# Mutations in a nanobody against a bacterial toxin

The starting design was a nanobody (VHH) of 118 residues that had no reliably modelled position on its target, a bacterial toxin. Nothing was measured in the laboratory: every structure and outcome here was computed.

Target sequence: MKPFHWNPTKNQQLITQRGLSFDEIVQAIAQGQLLDVIEHPNTEQYSHQKIFIVKIKDYVYLVPFVENESEIFLKTIIPSRKMKKKYLGG

Starting nanobody: QVQLQESGGGLVQAGGSLRLSCAASGSDIGNSNVGWYRQAPGKEREFVAAIFGGVITNYADSVKGRFTISRDNAKNTVYLQMNSLKPEDTAVYYCAVRRRFSNSNEYWGQGTQVTVSS

Folding the sequences together gives this model.
Amino acid sequence: MKPFHWNPTKNQQLITQRGLSFDEIVQAIAQGQLLDVIEHPNTEQYSHQKIFIVKIKDYVYLVPFVENESEIFLKTIIPSRKMKKKYLGG
Amino acid sequence: QVQLQESGGGLVQAGGSLRLSCAASGSDIGNSNVGWYRQAPGKEREFVAAIFGGVITNYADSVKGRFTISRDNAKNTVYLQMNSLKPEDTAVYYCAVRRRFSNSNEYWGQGTQVTVSS
Repeated sequence: MKPFHWNPTKNQQLITQRGLSFDEIVQAIAQGQLLDVIEHPNTEQYSHQKIFIVKIKDYVYLVPFVENESEIFLKTIIPSRKMKKKYLGG
Repeated sequence: QVQLQESGGGLVQAGGSLRLSCAASGSDIGNSNVGWYRQAPGKEREFVAAIFGGVITNYADSVKGRFTISRDNAKNTVYLQMNSLKPEDTAVYYCAVRRRFSNSNEYWGQGTQVTVSS
């Protein structure tokens, strides 16, 4: 997989506000906790974005990203009850 | 329903190479998420590699740079090219296909034995 990058200020905001970092996302992906890769549902506004569906412990997170020829840029981390039900059980 | 058949396992010397195949029947897996997992005796099954949507690949750190997952949609088959094999790679290798979106519709193959001698 291409190298991962992100905005360091956004990463700090996620740590402070949600207790979760892009580093933890990358570790989860490396450990096989990437459940799916989907297109962004709002293709009119976010046509170049895809979303990693990532499991961390017993919860599911959406990680929107953009990709070019050399790198993957992570945008944010969104916890999702809906996707937890869809991917882990319900 | 999907049926999966792994092949390509066997005995190989350390430093050698093998290519595993996961051939699917009963349904087209071209848009499915396909993963390779392995289990050594007395250990938990562990992640090896996955291909998502035909373009995104993911590797366990222990195999990164040595193993390559690929897909041939014309043959409805996913491959695992394993280079620079080590005795620690000895395991039964399984492929698994996940249908997307709802609760997991996971389909597993029967596995193929890979044995790496020193």

Residues are numbered sequentially along each chain, without an antibody numbering scheme. Each round mutated the best design so far, called the template, and was judged against it.

Round 1. F52W moved predicted binding downward. The mutation exchanged a phenyl ring in the binder's CDR2 for a bulkier indole. Neither version settled convincingly on the toxin, so no particular contact could account for the decline, and the starting design remained the template.

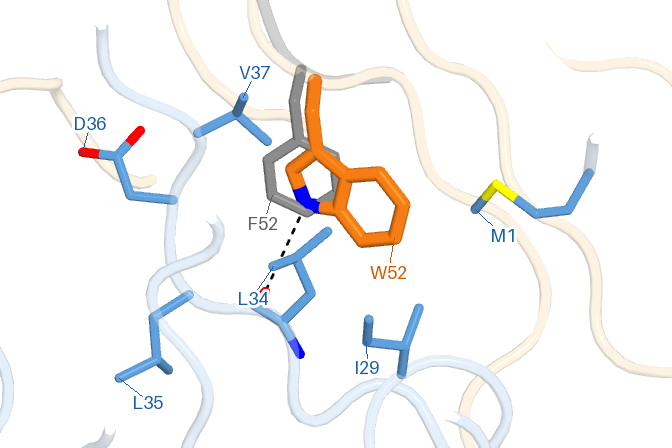
The F52W site is shown with target M1, I29 and L34 to V37, the old side chain in gray, the new one in orange and target residues in blue. Throughout, dashed lines are the polar contacts of just the one model drawn; only those that persist from model to model count as bonds in the text.

Round 2. The V55Q/T57F/N58R variant was predicted to bind more weakly than the template. It brought an amide, an aromatic ring and a positive charge into a short stretch of CDR2. Its placement was uncertain and the effects of the three mutations could not be separated. None was kept.

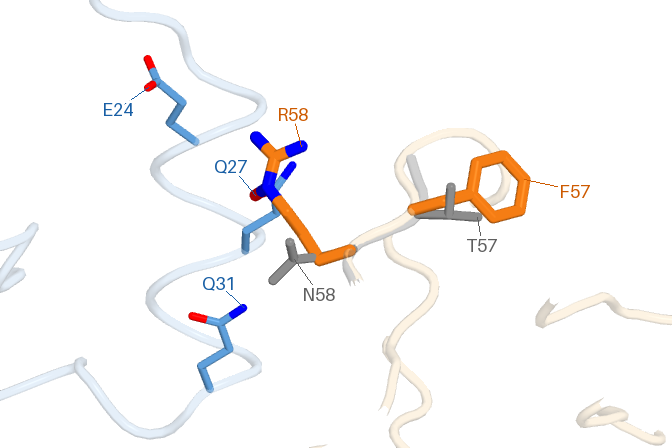
N58R and T57F are shown with target E24, Q27 and Q31, the old binder laid onto the new pose.

Round 3. S102R was expected to leave binding about unchanged. A long, positively charged side chain replaced a small hydroxyl-bearing one in CDR3, but the nanobody still lacked a well-defined position. The serine stayed.

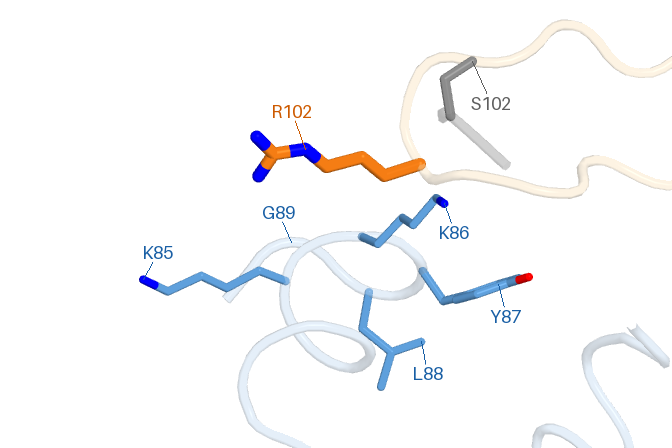
S102R is shown with target K85 to G89, the old binder superimposed on the new pose.

Round 4. The effect of N33D on computed binding was detrimental. This CDR1 mutation nearly preserved the shape of the side chain while trading a hydrogen-bond donor for a negative charge. With no trustworthy pose before or after, the cause remained open, and the asparagine was retained.

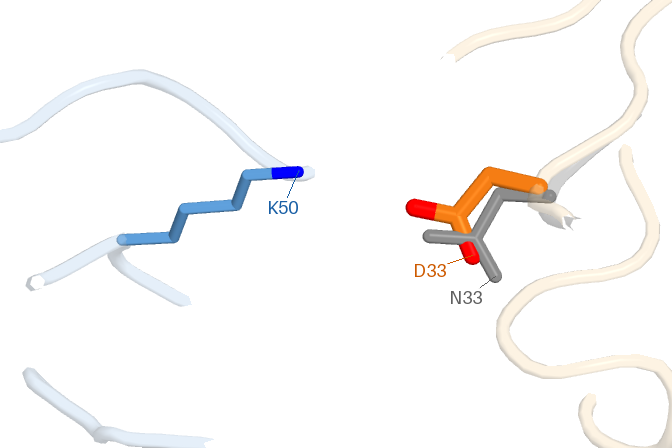
N33D is shown with target K50, the old binder laid onto the new pose.

Round 5. With S102Y, predicted binding went down. The CDR3 position that had tolerated arginine fared less well with an aromatic ring, although the complex was too uncertain to show why. The template was unchanged.

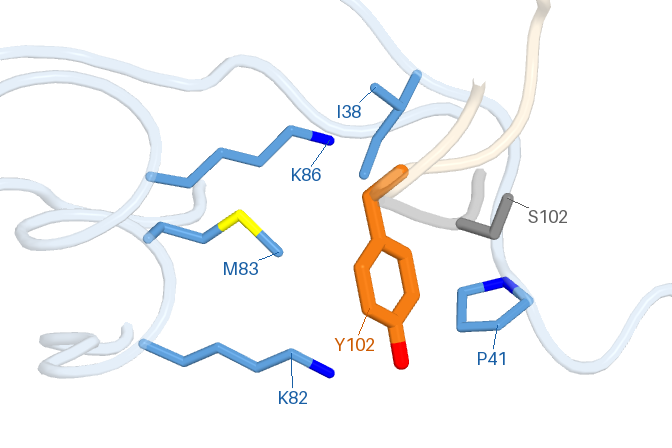
S102Y is shown with target I38, P41, K82, M83 and K86, the old binder superimposed on the new pose.

Round 6. For the N103G variant, modelled binding was weaker than the template's. Glycine removed an amide side chain from CDR3 and would have allowed the backbone more freedom. No dependable contacts emerged to explain the result, and the variant was set aside.

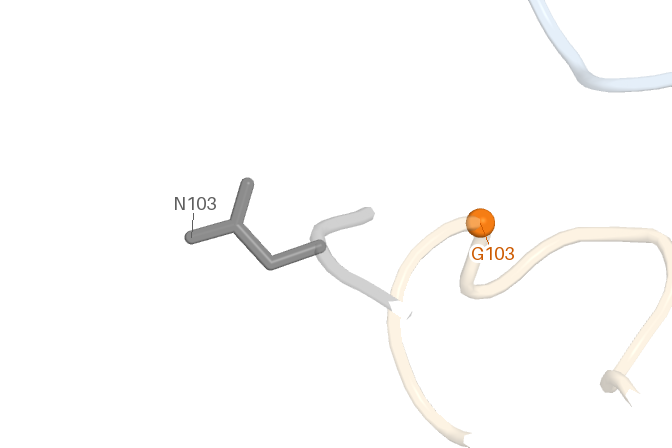
N103G is shown with the old binder laid onto the new pose and no target residue near enough to draw.

Round 7. N33K/F52M/N103Y was expected to weaken binding. It altered every CDR, placing a positive charge in the first, a flexible thioether in the second and a phenol in the third. The pose remained unresolved, no single mutation could be blamed, and the starting design stood.

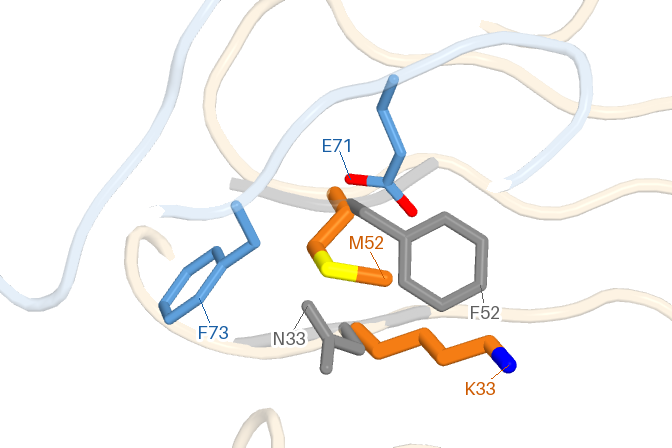
F52M and N33K are shown with target E71 and F73, the old binder superimposed on the new pose.

Round 8. The effect of N58V on predicted binding was favorable. The nanobody now took up a credible pose, with its CDR2 residue V58 resting against target M1, I29 and L34. These side chains form a nonpolar patch, which probably suited valine because covering it with an amide would cost hydrogen bonds to water and return little. This variant became the template.

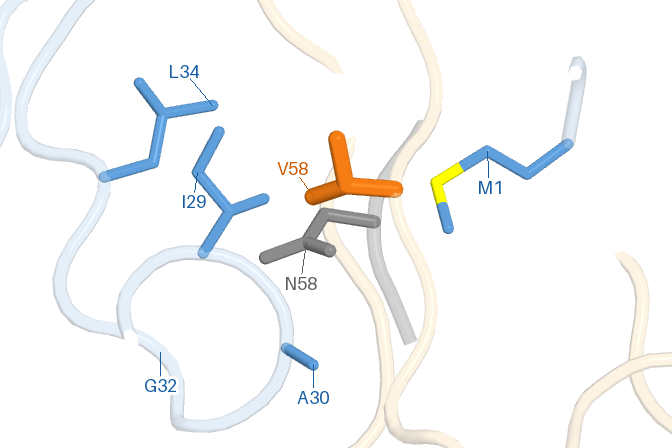
N58V is shown with target M1, I29, A30, G32 and L34.

Round 9. V58D sent predicted binding sharply downward. Where the binder's valine had lain against target M1, I29 and L34, aspartate left the complex without a reliable pose. A carboxylate is costly to bury among nonpolar groups, so the result supported the inference that this position needed a hydrophobic side chain. The valine was kept.

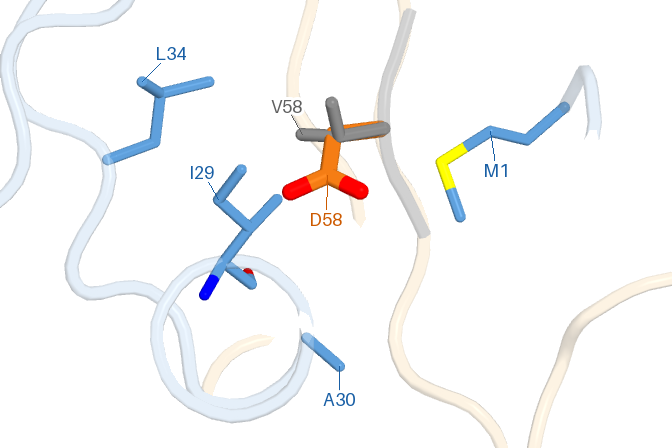
V58D is shown with target M1, I29, A30 and L34, the variant laid onto the earlier design's pose.

Round 10. The F101G variant was predicted to bind far more strongly than the template. In CDR3, F101 had leaned against target K86, whereas G101 made backbone hydrogen bonds to target D36 and K86. Removing the ring plausibly let the loop approach or bend so that its main chain could meet these charged residues. A smaller side chain can thus gain polar contacts without having any polar group of its own. F101G joined N58V in the template.

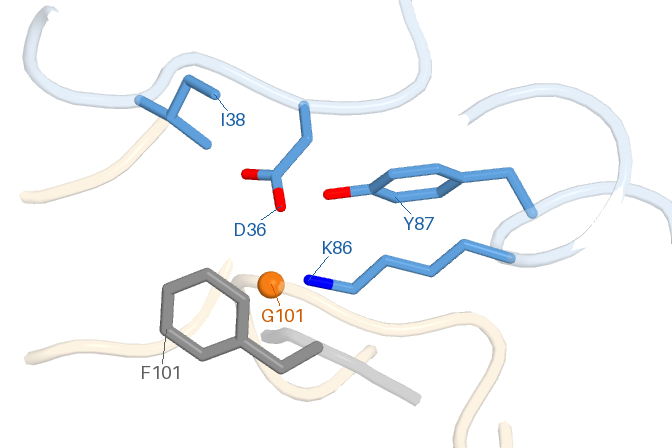
F101G is shown with target D36, I38, K86 and Y87.

Round 11. S102R, made on this new template, was expected to weaken binding. The binder's S102 had grazed target D36 and Y87, while arginine found no lasting partner. Farther away, binder V58 lost its packing against target L34, and binder Y59 and K64 lost theirs against target M1. The longer side chain may have shifted the whole nanobody, and it was not kept.

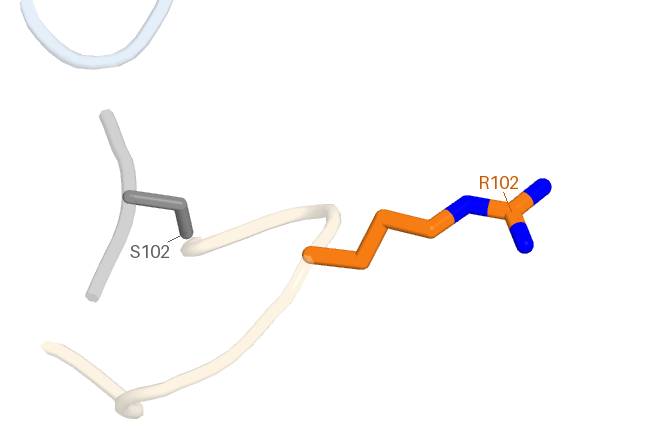
S102R is shown with the old binder superimposed on the new pose and no target residue within drawing range.

Round 12. The effect of D28S/N103G/N105Y on computed binding was favorable. Binder positions 28 in CDR1 and 105 in CDR3 had no steady contact with the toxin before or after. N103 had packed against target Y87, and its replacement only brushed target L35 and Y87. The added contacts appeared at binder R98, which gained a hydrogen bond to the backbone of target L34 and packing against L35, perhaps because CDR3 had rearranged. No one mutation could be credited, particularly as N103G alone had been unfavorable in the starting design. All three were carried forward.

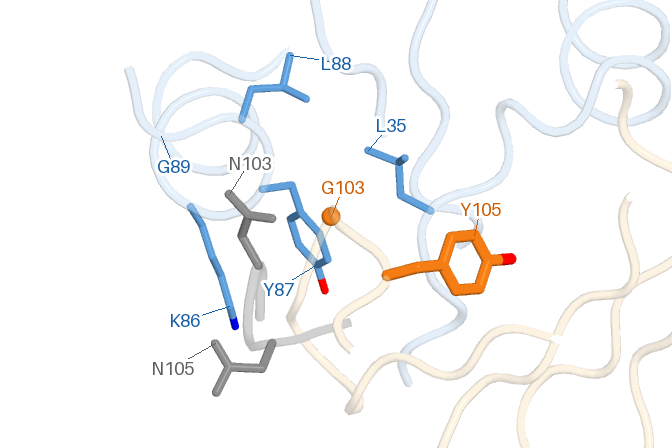
N103G and N105Y are shown with target L35 and K86 to G89.

Round 13. With V58F, predicted binding fell steeply. The ring still met target M1, I29 and L34 and also reached the toxin's F4 and F52. However, binder I56 lost its contact with target F65, and binder Y59 its contact with target M1. The extra bulk may have levered neighbouring CDR2 residues off the surface. Taken with the asparagine and aspartate results, this suggested that the site favored a side chain both nonpolar and compact. The template kept valine.

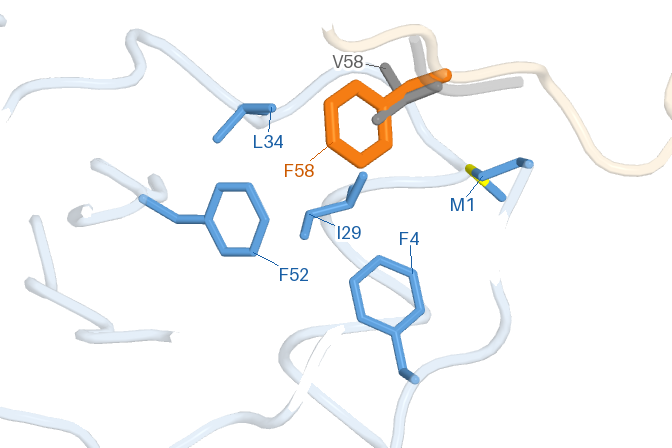
V58F is shown with target M1, F4, I29, L34 and F52.

Round 14. For the V55G variant, modelled binding was stronger than the template's. This CDR2 valine had made only glancing contact with target K50, and glycine made no persistent contact at all. The contacts therefore did not explain the gain, though glycine may have eased the turn of the loop. V55G entered the template.

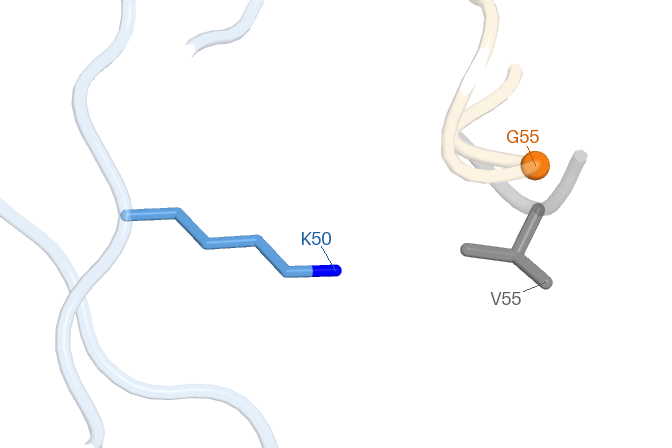
V55G is shown with target K50.

Round 15. S102R, made on the template that now carried V55G, was expected to leave binding much as it was. Serine and arginine alike only skimmed target L35 and Y87. The penalty seen in round 11 did not recur, suggesting that it depended on the surrounding sequence. The template retained serine.

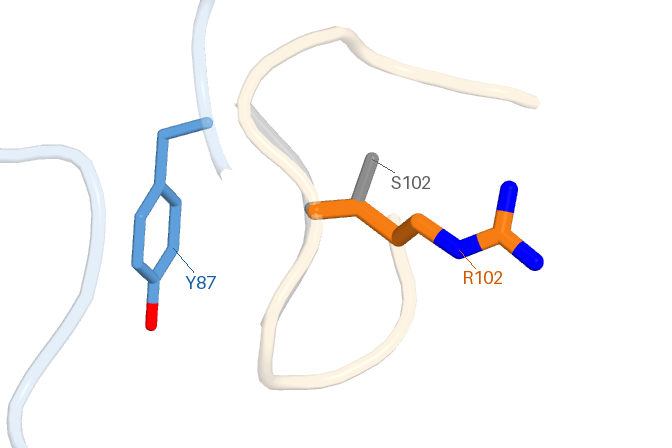
S102R is shown with target Y87.

Round 16. The effect of S104E on predicted binding was neutral. Neither side chain at this CDR3 position engaged the toxin consistently, so the added negative charge probably remained in solvent. The mutation was not adopted.

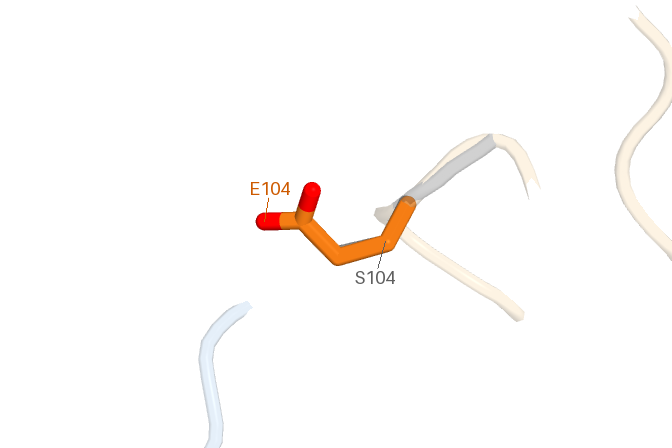
S104E is shown with no target residue close enough to draw.

Round 17. G30S moved predicted binding in no clear direction. This CDR1 position had no stable contact with the target as either glycine or serine, which probably left the new hydroxyl little to contribute. The template stayed as it was.

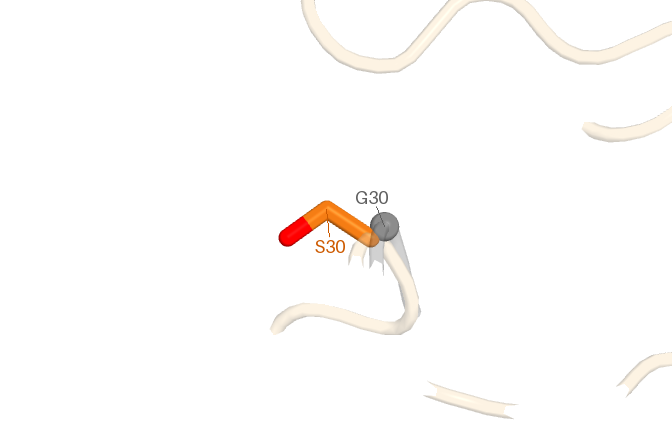
G30S is shown with no target residue near enough to include.

The best design overall was the template from round 14, carrying D28S/V55G/N58V/F101G/N103G/N105Y. It was predicted to bind far better than the starting nanobody, and its interface was modelled with confidence.

Final nanobody: QVQLQESGGGLVQAGGSLRLSCAASGSSIGNSNVGWYRQAPGKEREFVAAIFGGGITVYADSVKGRFTISRDNAKNTVYLQMNSLKPEDTAVYYCAVRRRGSGSYEYWGQGTQVTVSS

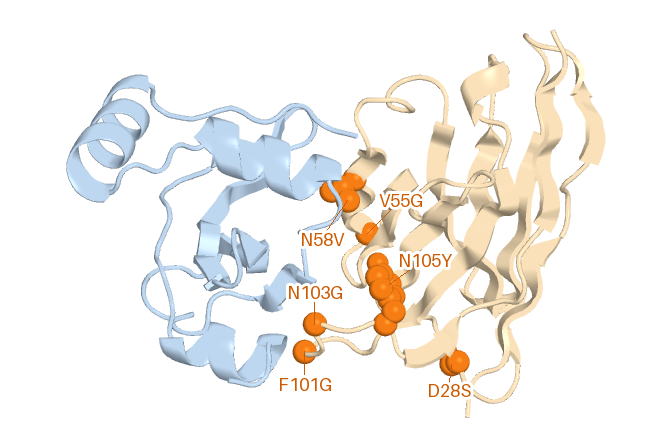
The whole final complex is shown with the target in pale blue, the binder in pale orange and the side chains that differ from the start as orange spheres.

The predictions favored a binder that combined nonpolar packing with hydrogen bonds along the target strand around L35 to V37. CDR2 supplied much of the packing: binder F52 lay against target L34, D36 and V37, binder I56 against target V37 and F65, and binder V58 against target I29 and L34. Binder Y59 and framework K64 met target M1, while framework F47 covered target A30, Q31 and G32. On the polar side, binder R98 and R100 hydrogen-bonded to the target backbone, the former at L34 and L35 and the latter at V37. Target D36 was held by binder N33 and the backbone of binder G101.

The clearest predicted preferences were for a compact hydrophobic side chain at binder position 58 and for glycine at 101, with a further benefit from glycine at 55. The final contacts also argued for keeping the binder's N33, aromatic F47, F52 and Y59, aliphatic I56, and arginines at 98 and 100, although these were either never varied or varied only before a pose emerged. The predictions disfavored polar, acidic or bulky aromatic residues at 58 and a phenyl ring at 101, and they offered no reward for enlarging position 102 or adding negative charge at 104.